The target is a ferredoxin from Verrucomicrobiota.

Target sequence: MKRIRIAHKKQECIGCALCAEVAPAYFKMDEEGEAQLVQIVHQDATFQYGTGFEEDRDILKQAADGCPVDIIRVDC

Starting minibinder sequence: SFSRKEIKKFLKAGEKVIEYLIESAGPDEKEREKIGEKLQKVKEAILKTENPKKLKLKMISFHLFLYRQFKMHGGDPEKAKELMKEALKNQ

All structures and binding outcomes here are computed predictions, and none has been measured in an experiment.

In the computational model, does the binder mutation Lys38Met tighten or loosen the complex with the target?

Prediction: Neither; the modelled complex is about as tight, and the starting design remains the parent. On the binder's second helix, methionine rests against target Ile14 just as lysine did, which suggests that this contact needs no charge. Binder Val42 loses touch with target Ile14, and binder Lys58 with target Pro68, at no evident cost.

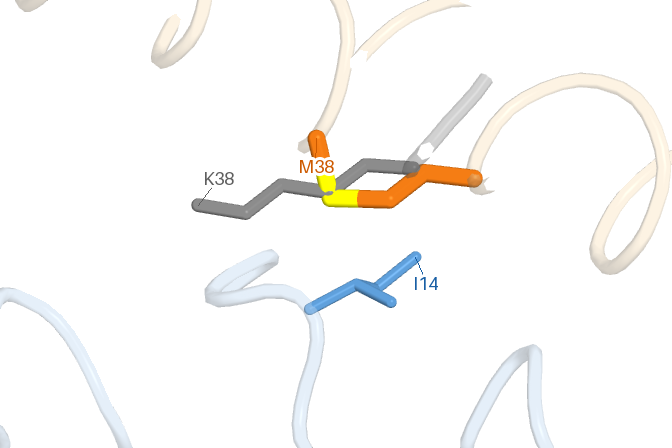
Lys38Met beside target Ile14, with the old side chain in gray, the new one in orange and target residues in blue. The close-ups each come from a single predicted structure, whose polar contacts are dashed; only those that persist from model to model count as bonds in the text.

Is the Val42Lys+Leu57Phe+Phe65Tyr candidate predicted to bind worse than the parent?

Prediction: Yes, far worse, and the parent stays. In the parent, Val42 meets target Ile14 and Pro68, while on the third helix Leu57 lies against target Asp65 and Gly66, and Phe65 against target Ile14 and Cys16. The candidate cannot be placed reliably on the target. Added charge, bulk or polarity could each disturb these contacts, but their effects cannot be separated.

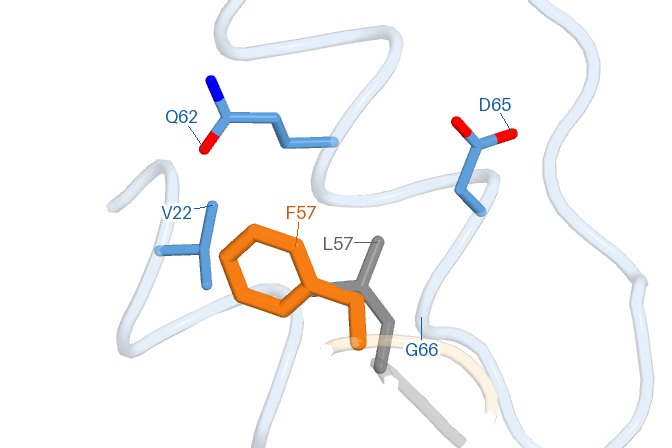
Leu57Phe with target Val22, Gln62, Asp65 and Gly66.

What is Ala45His likely to do to binding?

Prediction: Likely enhance it greatly, and this candidate becomes the parent. Alanine, on the second helix, only grazes target Pro68. Histidine reaches target Val69 and Asp70 and forms a hydrogen bond with Asp70. The gain plausibly comes from a ring that both fills space and offers the acidic residue a polar partner. Nearby, binder Lys58 loses its hydrogen bond to the backbone of target Asp65 and settles against target Cys67.

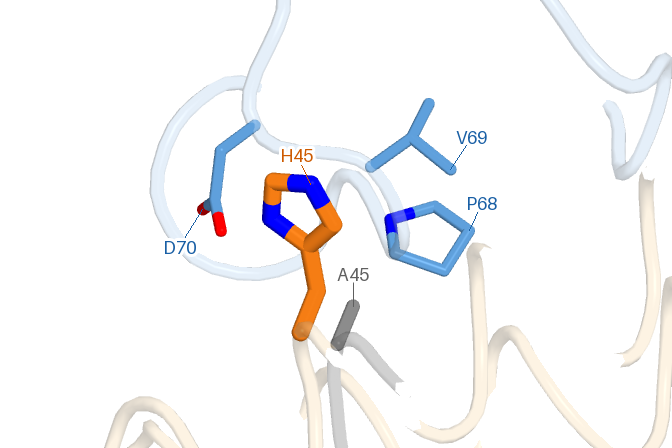
Ala45His with target Pro68, Val69 and Asp70.

Is Lys54Ile+Leu57Arg+Lys58Ala expected to strengthen or weaken the complex?

Prediction: It weakens the complex severely, so the parent is kept. These third-helix residues normally cover the target from Asp65 to Pro68, and Lys58 forms a salt bridge with target Asp70. No dependable arrangement emerges for the candidate. Removing two lysines near acidic residues may be costly, though the arginine could also be responsible.

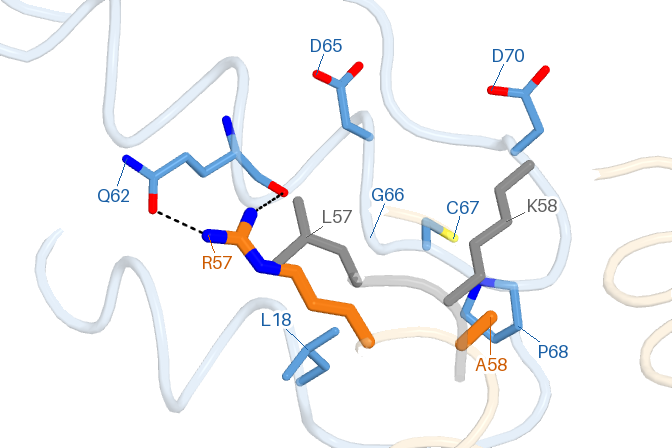
Leu57Arg and Lys58Ala with target residues including Asp65, Gly66, Pro68 and Asp70.

Is Val42Met+Lys58Arg+Phe65Leu likely to make the binder stickier toward the target?

Prediction: No, likely far less sticky, and the mutations are dropped. Methionine keeps valine's contacts with target Ile14 and Pro68. Arginine preserves the salt bridge to target Asp70 and adds hydrogen bonds to the target backbone, while Leu65 touches target Cys16 instead of Ile14. However, binder His45 loses target Asp70, binder Ser61 loses target Leu18, and binder Ile60 picks up Leu18. The broken histidine bond may matter, but no single mutation can be blamed.

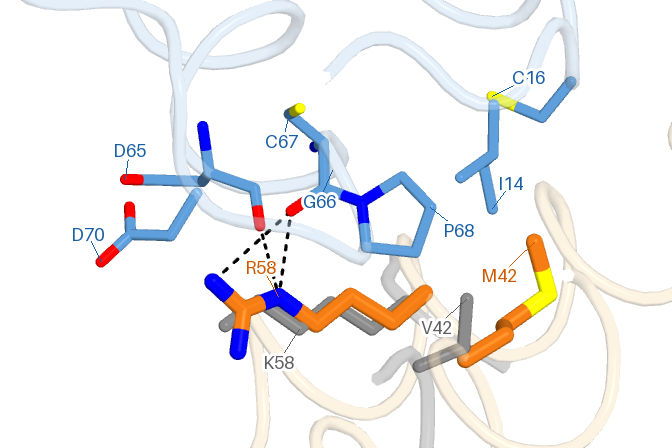
Lys58Arg and Val42Met with target residues including Ile14, Pro68 and Asp70.

In terms of predicted binding, is Ser61Leu an improvement or a regression over the parent?

Prediction: A large regression, leaving the parent in place. Ser61, in the middle of the third helix, nestles among target Cys16, Leu18 and Pro68 and makes a hydrogen bond to the backbone of target Gly66. With leucine, the model finds no convincing complex. Although the surroundings are largely nonpolar, there is probably too little room for it.

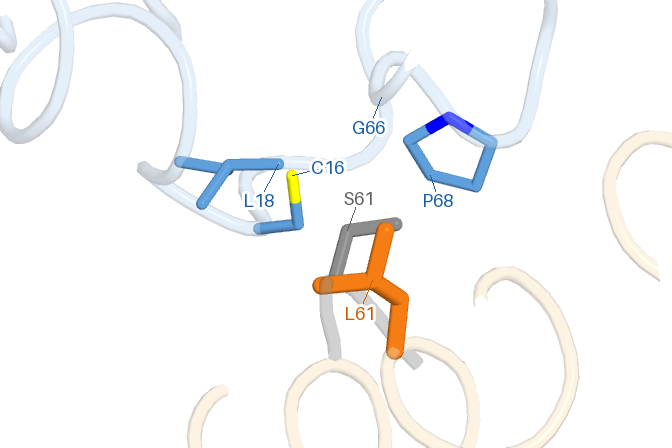
Ser61Leu with target Cys16, Leu18, Gly66 and Pro68.

In the model, does Lys58Leu+Ser61Met+Arg68Val tighten or loosen the complex?

Prediction: It loosens the complex drastically, and the parent stands. The binder's position becomes uncertain. Leucine cannot form the salt bridge to target Asp70, and valine cannot replace the hydrogen bonds from Arg68, farther along the third helix, to the backbone of target Gly15 and Gly33. Methionine may also crowd position 61. Any of these could contribute.

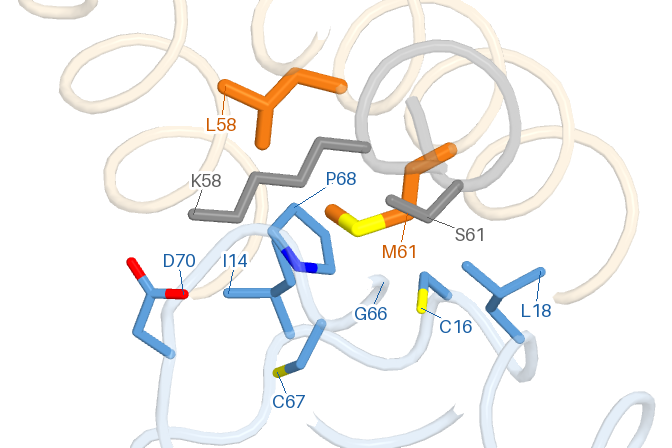
Ser61Met and Lys58Leu with target residues including Cys16, Leu18, Pro68 and Asp70.

Is the Phe65Glu candidate predicted to bind worse than the parent?

Prediction: Yes, much worse, so phenylalanine stays. Its ring lies against target Ile14, and with glutamate the model cannot settle on a binding position. A carboxylate is probably a poor match for this hydrophobic spot, where it would give up water without gaining a charged partner.

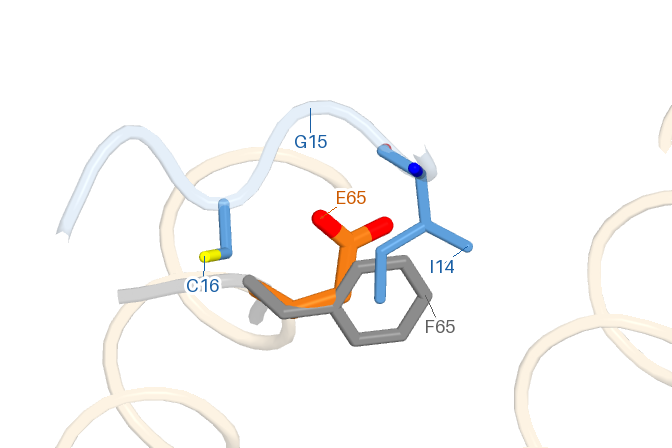
Phe65Glu with target Ile14, Gly15 and Cys16.

What is Val42Ile likely to do to binding?

Prediction: Likely nothing, and the parent is unchanged. Isoleucine touches the same target residues as valine, Ile14 and Pro68. Its extra carbon appears to fit without adding anything useful.

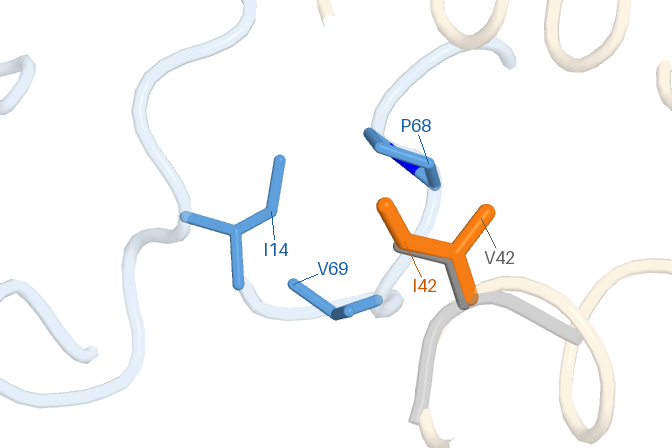
Val42Ile with target Ile14, Pro68 and Val69.

Is Lys38Gln+Val42Ala+Leu64Met expected to strengthen or weaken the complex?

Prediction: It strengthens the complex, and all three mutations pass into the new parent. Gln38 keeps the contact with target Ile14, while Ala42 only brushes target Ile14, Pro68 and Val69. On the third helix, Met64 retains leucine's contacts with target Cys16 and Leu18 and adds Ala17. Binder Phe65 also gains contact with target Cys16. A flexible methionine and a smaller residue at 42 may let the helices seat better, but the credit belongs to the combination.

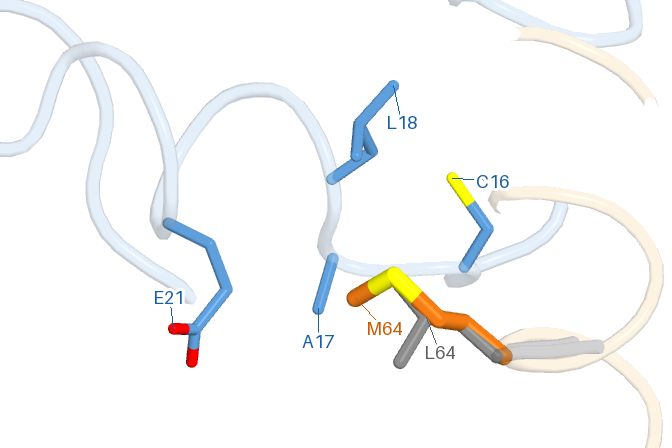
Leu64Met with target Cys16, Ala17, Leu18 and Glu21.

Is Met72Lys likely to make the binder stickier toward the target?

Prediction: No, likely unchanged, and it is not carried forward. Met72, late in the third helix, has no lasting contact with the target. Lysine only skims target Glu32, apparently too lightly for the opposite charges to help. Binder Leu57 also slips away from target Gly66.

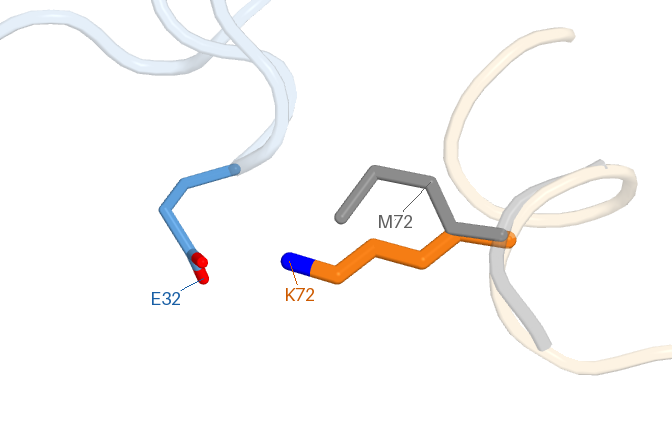
Met72Lys with target Glu32.

In terms of predicted binding, is His45Leu an improvement or a regression over the parent?

Prediction: A regression, so histidine is retained. Leucine still touches target Val69 and Asp70 but cannot form the hydrogen bond to Asp70. Binder Lys58 shifts toward hydrogen bonds with the backbone of target Asp65 and Cys67, and binder Leu57 leaves target Gly66. Since histidine outperforms both alanine and leucine, its polar bond probably adds something that bulk alone cannot.

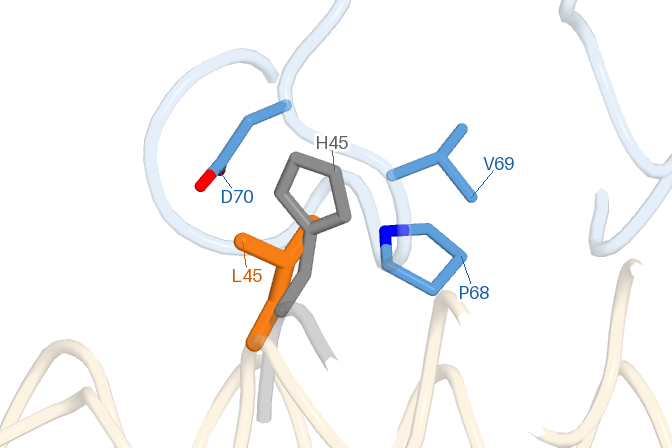
His45Leu with target Pro68, Val69 and Asp70.

In the model, does Lys41Glu+Lys58Gln+Arg68Lys tighten or loosen the complex?

Prediction: It loosens the complex greatly, and the parent is kept. In the parent, Lys41 on the second helix touches target Val69 and forms a salt bridge with target Glu12; glutamate makes only faint contacts and puts like charges together. Gln58 bonds to the backbone of target Asp65 but loses the salt bridge to Asp70, and binder His45 loses its bond to Asp70 too. Lys68 bonds to the backbone of target Gly15 and Gly33 but gives up arginine's contacts with Cys16 and Ala17. The lost charge pairs are a plausible cause, though neither is tested alone.

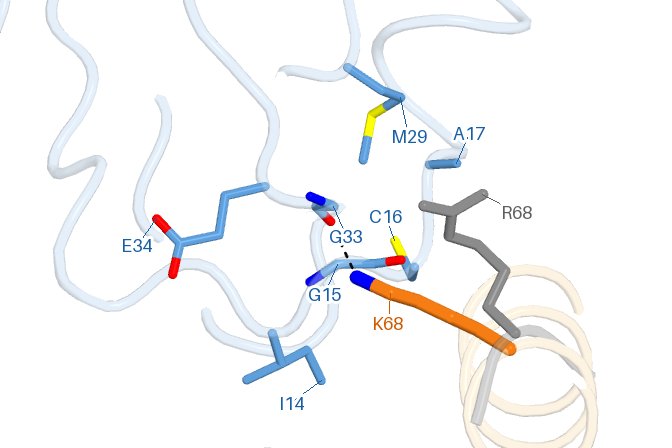
Arg68Lys with target residues including Gly15, Cys16, Ala17 and Gly33.

Is the Asp28Lys+Glu29Lys+Ser61Ala candidate predicted to bind worse than the parent?

Prediction: No, it is about equivalent, and the parent stays. Binder positions 28, in a loop, and 29, at the start of the second helix, have no steady target contact before or after. Ala61 keeps serine's contacts with target Cys16, Leu18 and Pro68 but lacks the hydrogen bond to Gly66. Set beside the leucine and methionine results, this suggests that small size matters more here than the hydroxyl.

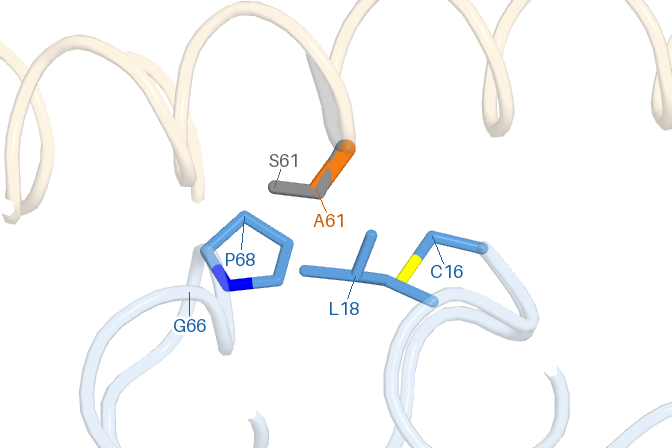
Ser61Ala with target Cys16, Leu18, Gly66 and Pro68.

What is Glu29Lys alone likely to do to binding?

Prediction: Likely nothing, so it is not adopted. Neither side chain engages the target, and reversing a charge this far away seems to matter little. Binder Met64 gains a contact with target Glu21, without evident benefit.

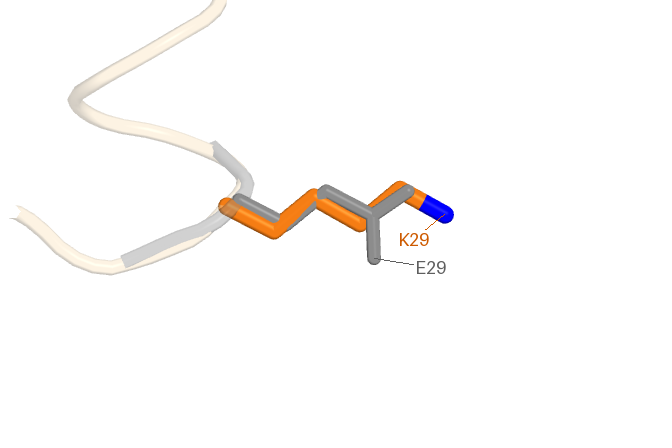
Glu29Lys, with no target residue close enough to be drawn.

Is Tyr67Glu expected to strengthen or weaken the complex?

Prediction: It does neither, and the parent remains. Although position 67 lies on the third helix between interface residues, neither tyrosine nor glutamate makes sustained contact with the target. That probably explains why glutamate is tolerated here but not at binder position 65.

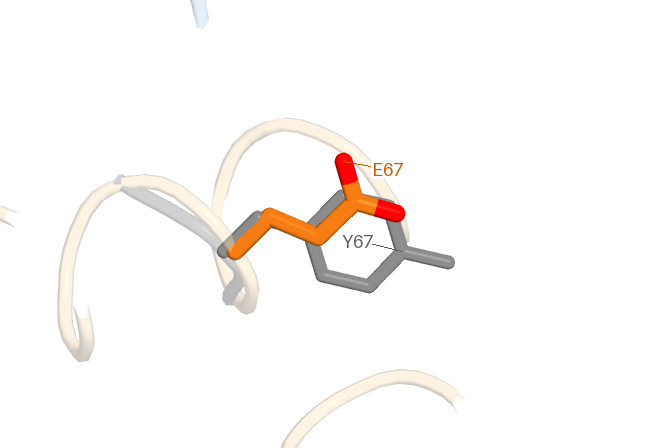
Tyr67Glu, with no target residue near enough to be shown.

The best design carries Lys38Gln+Val42Ala+Ala45His+Leu64Met. It is predicted to bind far better than the starting design, and its interface is modelled with confidence.

Final sequence: SFSRKEIKKFLKAGEKVIEYLIESAGPDEKEREKIGEQLQKAKEHILKTENPKKLKLKMISFHMFLYRQFKMHGGDPEKAKELMKEALKNQ

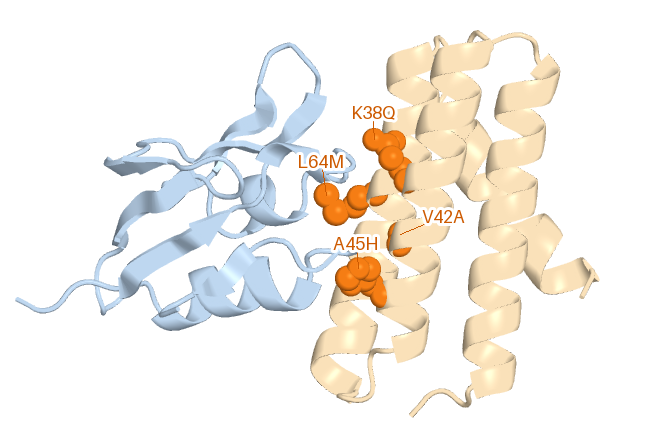
The whole final complex, with the target in pale blue, the binder in pale orange and side chains that differ from the start as orange spheres.

The predictions favor a binder whose second and third helices cover the target's loops around Ile14 to Ala17 and Cys67 to Asp70, along with neighboring Leu18. At the center, they favor a small residue, serine or alanine, at binder position 61, with hydrophobic Met64 and Phe65 beside it. At the edge, they favor His45 for its hydrogen bond to target Asp70.

The favored design also pairs binder Lys41, Lys54 and Lys58 with target Glu12, Asp65 and Asp70, respectively, and keeps Leu57 against target Gly66 and Arg68 bonded to the backbone of target Gly15. The evidence for these five binder residues comes only from combined mutations. Binder position 38 accepts lysine, methionine or glutamine, and 42 accepts alanine, valine or isoleucine.

The predictions argue against bulk at binder position 61, a negative charge at 65 and a purely nonpolar residue at 45. They also advise caution with Lys58, since every candidate that replaces it fares far worse, and they show no gain from changing charges outside the interface.